Minibinder variants against a methyltransferase DNA-binding domain

An arginine on one of the target's helices stood out at the starting interface, where it formed salt bridges with two acidic binder residues and lay against a leucine and a phenylalanine. The target was a methylated-DNA-[protein]-cysteine S-methyltransferase DNA binding domain-containing protein from Acidobacteriota, and the binder was an 85-residue minibinder that met it with two helices. All structures were generated by a model, and all effects on binding were predicted from them rather than measured.

Target sequence: MQMRERIVAAIRKVPRGYVSTYGAIARAAGYPGAARQVVRTLHITAGLPWQRIVGAGGEIKLRGESAFEQRFRLESEGVTFRGRRVNMRVHEFKFATARKQPRSKNSAKTKRKLKRKANLESPAEGNPQQSQKPEARS

Starting binder: GKRLPDMTDRELADHFDARNDRAFGVHYSFFDRVAKGLARYGRETGASPAELKARYSAAFERNLRVFDPVEREFRAELERRARAQ

Predicted complex (target, then binder):
């Protein structure tokens, strides 16, 4: 119902092994252009899969130790990188769109992968970066 | 480049996603410096964890203003489109 709750719900839809962008989360929550609120929600809300939210083109926007941790967590989920960017062609999660947009025809691999991940896990508790950095609060 | 009124809905979304993405990069570059400064401040003053967290949160909220110009322009264009219907 509230904007923050819709943003949290959109973030939690991103399964292990996939990523989304700040803009895509805002659009999926029904608030295109509200990337500020996605950033804020990640900062103030514990327990979110913060590592799965990246910048446009798969760019990790965090700096320093937090950037290393985000990449490390994503790699442990099976996410691959092309240089410094997530391989978005493989790992970008596509939200179901409203009734007017066509669905991607190459989702068969993704559907099979999602079925095999029916036991999607919550992120690990105790993000060691929460006390210092806001970007990827879980 | 293409003017906002001439963009499709998809082009508009992509445009503002790119603008927000740049603002987000500025935001986190700032916070890397803030985190280092607060770590130094805490060592030098013995500030409590609660004080450091409060200072960090206040700086975070203030710096969200880097998104203001992007959001203002996007909202204006959405309002223009709604009025044109």
């Amino acid at each position: 119902m509230q904007m923050r709750e819709r943003i949290v719900a959109a973030i939690r839809k991103v399964p292990r092994g996939y990523v989304s962008t700040y803009g895509a989360i805002a659009r999926a929550a029904g608030y295109p252009g509200a990337a500020r609120q996605v950033v804020r929600t990640l900062h103030i809300t514990a327990g979110l899969p913060w590592q799965r939210i990246v910048g446009a083109g798969g760019e990790i926007k965090l700096r320093g130790e937090s950037a290393f941790e985000q990449r490390f967590r994503l790699e442990s989920e099976g996410v691959t990188f092309r240089g410094r960017r997530v391989n978005m062609r493989v790992h970008e999660f596509k939200f179901a769109t409203a009734r007017k947009q066509p669905r991607s025809k190459n989702s068969a691999k993704t559907k099979r992968k999602l079925k095999r991940k029916a036991n999607l896990e919550s992120p690990a508790e105790g993000n060691p970066q929460q006390s210092q950095k806001p970007e990827a609060r879980s | 480049g293409k003017r906002l009124p001439d963009m499709t809905d998809r082009e508009l979304a992509d445009h503002f996603d790119a603008r927000n993405d740049r603002a987000f990069g500025v935001h986190y570059s700032f916070f890397d410096r803030v985190a280092k400064g607060l770590a130094r401040y805490g060592r030098e003053t013995g500030a409590s964890p609660a004080e450091l967290k409060a200072r960090y949160s206040a700086a975070f909220e203030r710096n969200l203003r880097v998104f203001d110009p992007v959001e203002r322009e996007f909202r204006a264009e959405l309002e223009r489109r709604a009025r044109a219907q």

Each design was made from, and compared with, the best binder so far, called the reference.

Design 1, Phe74Arg, was predicted to strengthen the association greatly relative to the starting binder. On binder helix 2, the phenylalanine had rested against target loop residues Pro32 and Gly33. The arginine lay along Gly33 and Ala34 and hydrogen-bonded to the Pro32 backbone, suggesting that this loop suited a hydrogen-bond donor better than a nonpolar ring. This design became the reference.

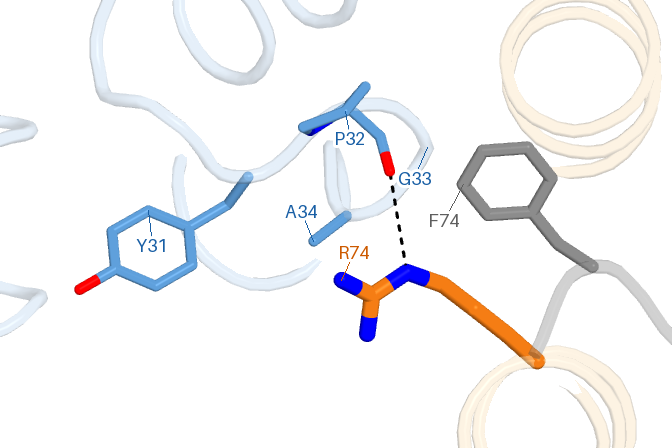
Phe74Arg beside target Tyr31, Pro32, Gly33 and Ala34, with the old side chain gray, the new one orange and target residues blue. Here and below, any dashes link polar atoms that lie close in one sampled model; the text goes by what most predictions agree on, which may be fewer bonds.

For design 2, carrying Arg74Val, the modelled association was heavily disfavored relative to the reference. The variant could not be placed reliably on the target. Valine was probably too short to reach the loop, and its side chain could offer no hydrogen bond. Arg74 stayed.

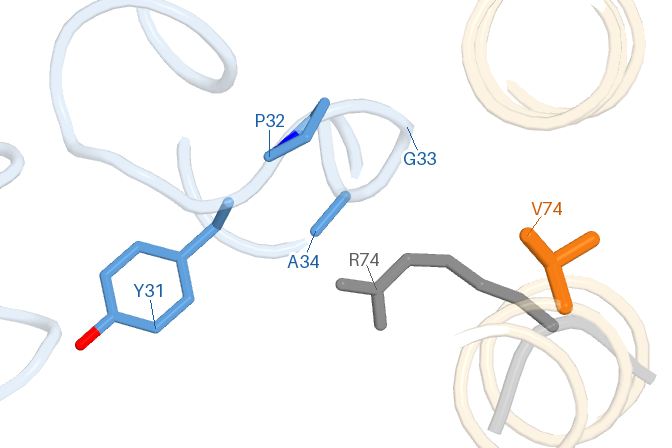
Arg74Val laid onto the earlier pose, near target residues Tyr31 to Ala34.

Design 3, Phe24Ile, appeared in the prediction to bind far more strongly than the reference. On binder helix 1, the isoleucine kept the ring's contacts with target Tyr22, Val39 and Lys61 but gave up target Ala35, which binder Asn20 and Phe67 now touched. The smaller, branched side chain may have let its neighbors settle closer. The edit was carried forward.

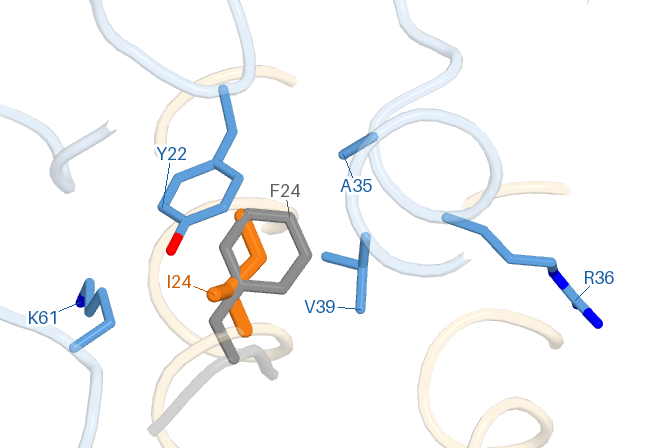
Phe24Ile among target Tyr22, Ala35, Arg36, Val39 and Lys61.

Against the reference, design 4, Phe60Asp, likely lost on predicted binding. The helix 2 phenylalanine had covered target Val39 and His43. The aspartate hydrogen-bonded to target His43 and Ser131 but left Val39, and binder Glu61 lost its salt bridge to target Arg40. The new polar bonds apparently did not repay these losses, and Phe60 was kept.

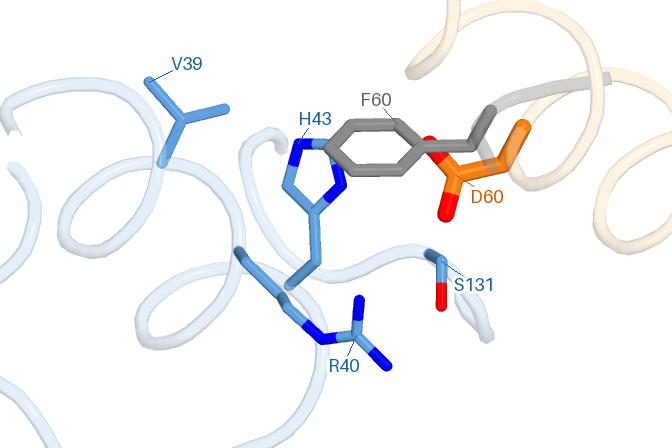
Phe60Asp with target Val39, Arg40, His43 and Ser131.

In design 5, the computed effect of His27Phe on binding was neutral. The helix 1 histidine had only grazed target Val39, whereas the phenylalanine sat against it. This added nonpolar contact seemed to count for little, and the reference stood.

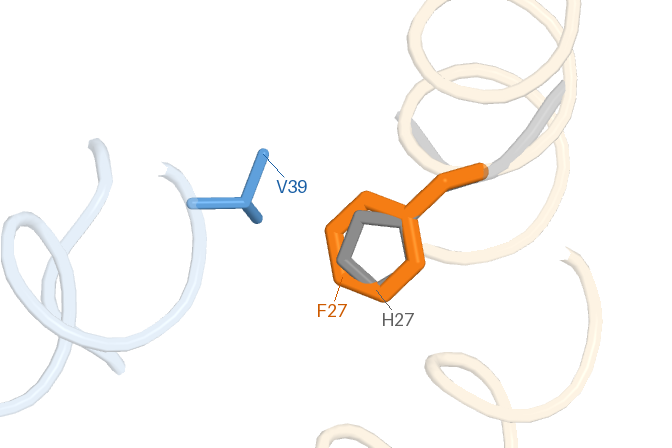
His27Phe beside target Val39.

Design 6, Asp21Ser, greatly weakened the predicted association. On helix 1, Asp21 had hydrogen-bonded to the backbone of target Ala56 and formed a salt bridge with target Lys61, despite the like charge of Glu59 nearby. The variant gave no dependable pose, but a short, neutral serine presumably could not serve both partners. Asp21 was retained.

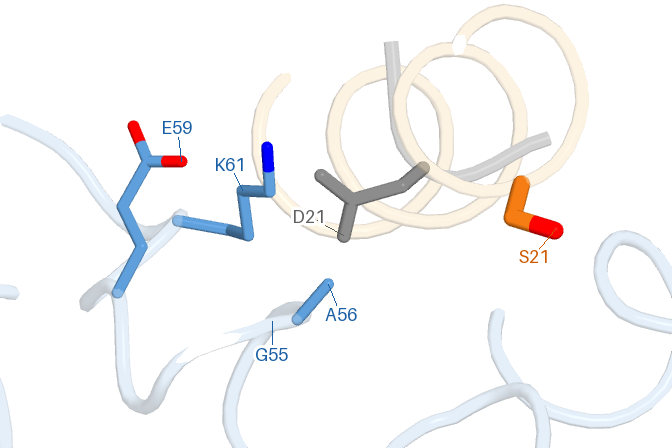
Asp21Ser laid onto the earlier pose, with target Gly55, Ala56, Glu59 and Lys61.

For design 7, Asp21Gln+His27Trp, the computed association was strongly disfavored. The glutamine still touched target Ala56 but lacked the aspartate's hydrogen bonds and salt bridge, while the tryptophan leaned on target Val39. The binder shifted, and its Ser29 lost a hydrogen bond to target Arg63. Losing the carboxylate was a plausible cause, as in design 6, though the tryptophan could have contributed. Neither edit was kept.

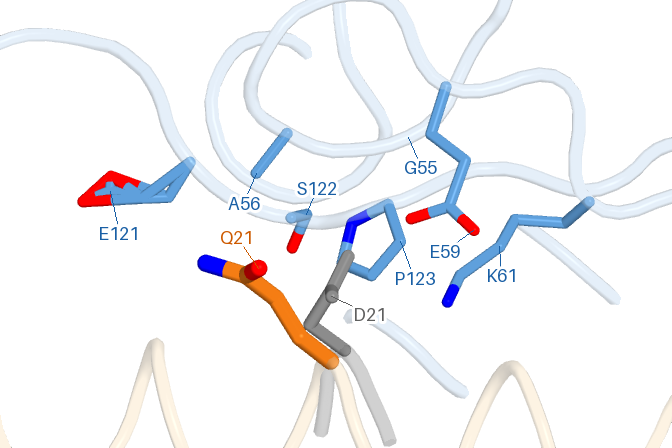
Asp21Gln with target residues including Gly55, Ala56, Glu59 and Lys61.

Design 8, Leu64Tyr+Asp68Trp, seemed in the model to bind far less strongly than the reference. On helix 2, Leu64 had lain against target Arg36 and Arg40, and Asp68 had paired with the charge of Arg36. No trustworthy pose emerged. Crowding by two large rings, loss of the salt bridge, or both might have been responsible, and the pair was dropped.

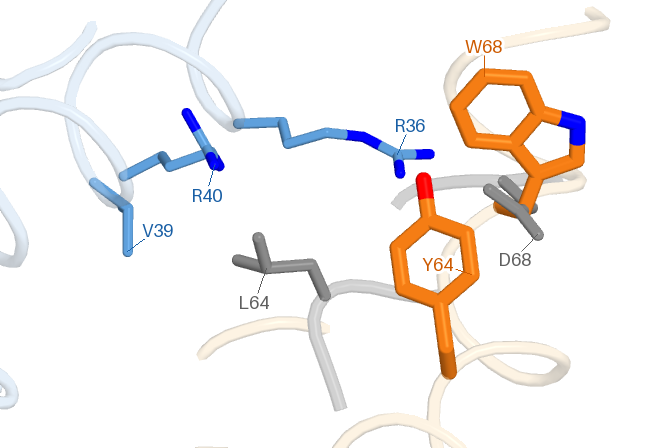
Leu64Tyr+Asp68Trp laid onto the earlier pose, by target Arg36, Val39 and Arg40.

Design 9, Lys53Arg, likely tied with the reference on predicted binding. The helix 2 lysine had only brushed target Gln132, and the arginine found no lasting partner. Elsewhere, binder Asp14 gained a salt bridge to target Arg27 while binder Glu71 lost one to target Arg36, changes that may have offset each other. Lys53 stayed.

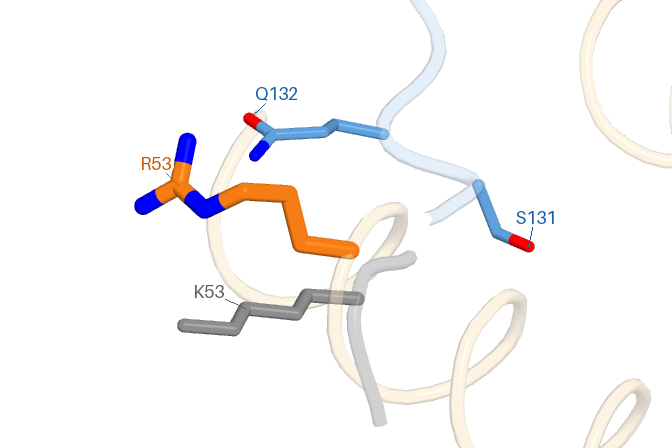
Lys53Arg near target Ser131 and Gln132.

In design 10, the effect of His27Trp+Leu64Trp was a large reduction in computed binding. Binder Trp27 met target Val39, and Trp64 still lay against target Arg36 and Arg40. However, binder Phe60 came off target Val39, and binder Phe67 came off target Ala35. The added bulk may have displaced existing packing, although neither tryptophan was tested alone. The reference was unchanged.

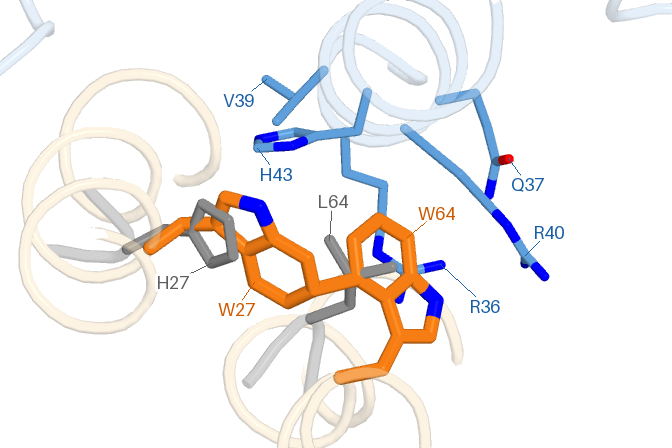
His27Trp+Leu64Trp with target Arg36, Gln37, Val39, Arg40 and His43.

Design 11, Tyr28Pro, sharply weakened the modelled association. The tyrosine had spanned target Tyr22, Lys61 and Leu62, while the proline touched only target Arg63. The pose moved, and binder Ser29 and Asp32 lost their hold on Arg63. Proline lacks a backbone amide hydrogen, so it probably disturbed helix 1 as well as removing the ring. Tyr28 was kept.

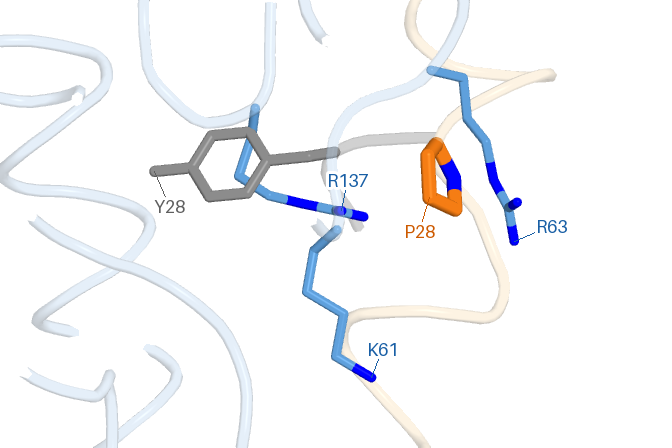
Tyr28Pro with target Lys61, Arg63 and Arg137, the old binder laid onto the new pose.

For design 12, Phe31Met+Ser57Asp, the predicted association was favored over the reference. Position 31 on helix 1 had no persistent target contact before or after. On helix 2, Asp57 hydrogen-bonded to target His43, where the serine had lacked a stable partner, and binder Tyr56 gained contact with target Pro134. The new hydrogen bond was a plausible contributor, but neither edit was isolated. Both entered the reference.

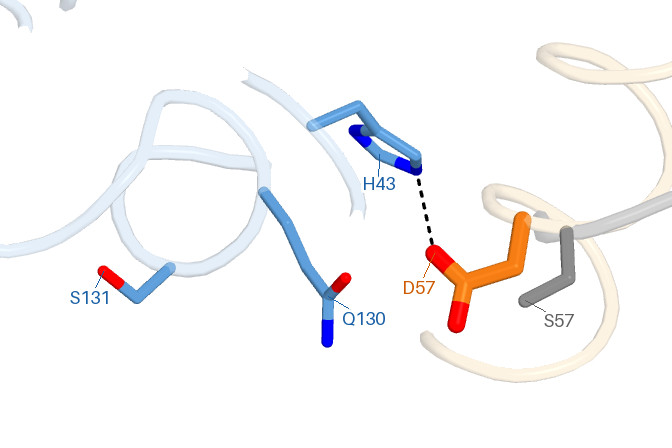
Ser57Asp with target His43, Gln130 and Ser131.

Design 13, Arg40Gln, was expected to bind about as strongly as the new reference. Neither side chain at this position on binder helix 1 engaged the target consistently, which probably explained the tolerance. Binder Tyr56 left target Pro134 at no evident cost. The edit was not adopted.

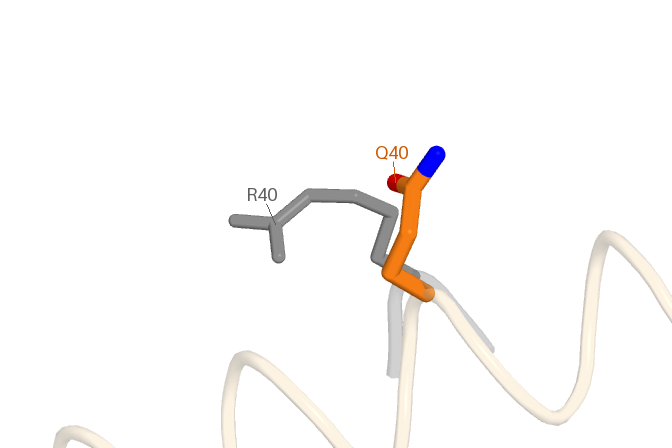
Arg40Gln on the binder, with no target residue close enough to draw.

Design 14, Ala39Leu, likely matched the reference on computed binding. The helix 1 alanine had skimmed target Glu135 and Ala136, and the leucine made no sustained contact. The extra nonpolar surface apparently had nothing to settle against, and binder Ala39 stayed.

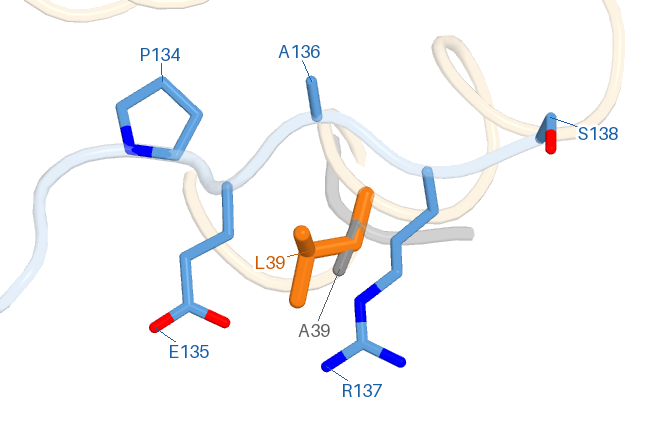
Ala39Leu near target residues Pro134 to Ser138.

In design 15, the predicted effect of Glu61Asp was neutral. The helix 2 glutamate had formed a salt bridge with target Arg40, which the shorter aspartate hardly reached, and the pose shifted. The contacts did not explain why this cost so little. Glu61 remained.

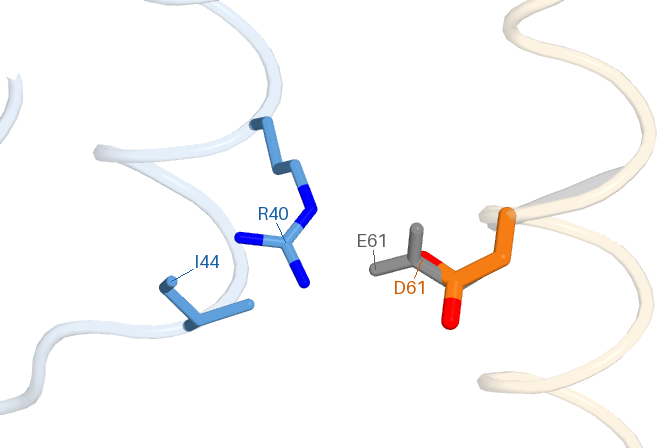
Glu61Asp beside target Arg40 and Ile44.

Design 16, Leu64Asp, did not appreciably alter the modelled association. Where the leucine had offered nonpolar packing, the aspartate formed salt bridges with target Arg36 and Arg40. Binder Glu61 lost its own bridge to that Arg40, so one acid may partly have replaced another. The reference stood.

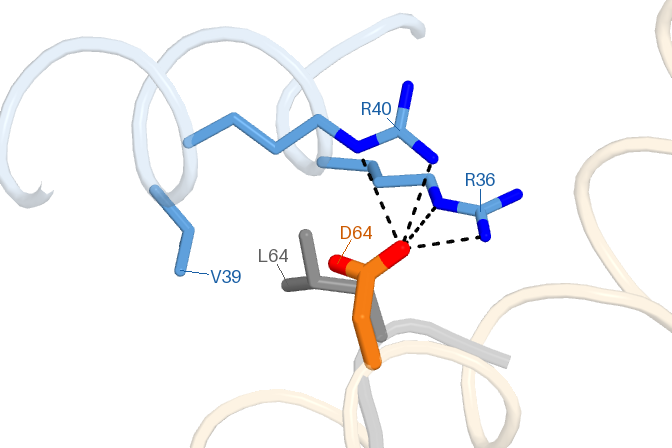
Leu64Asp with target Arg36, Val39 and Arg40.

The best binder overall was design 12, which carried Phe24Ile+Phe31Met+Ser57Asp+Phe74Arg and was predicted to bind far better than the start.

Final binder: GKRLPDMTDRELADHFDARNDRAIGVHYSFMDRVAKGLARYGRETGASPAELKARYDAAFERNLRVFDPVERERRAELERRARAQ

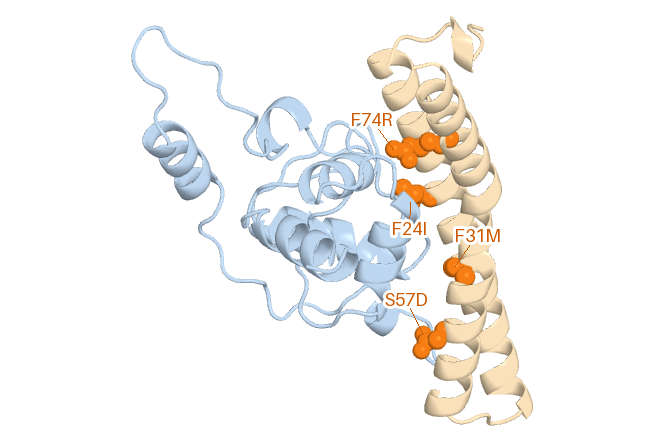
The final complex, with the target pale blue, the binder pale orange and side chains that differ from the start as orange spheres.

On binder helix 1, the predictions favored an aspartate at 21 for target Ala56 and Lys61, a compact hydrophobic side chain at 24 against target Tyr22 and Val39, and a tyrosine at 28 across target Tyr22, Lys61 and Leu62. On helix 2, they favored a phenylalanine at 60 over target Val39 and His43, and an arginine at 74 reaching the backbone of target Pro32. An aspartate at 57, facing target His43, was favored in combination with methionine at 31. Target Arg36 and Arg40 were met by binder acids at 61, 68 and 71, and accepted either leucine or aspartate at 64.

The predictions argued against removing the binder's carboxylate at 21, and against proline at 28, aspartate at 60 or valine at 74. They also disfavored every paired edit that put tryptophan or tyrosine at 27, 64 or 68, while the edits at peripheral binder positions 39, 40 and 53 made little difference.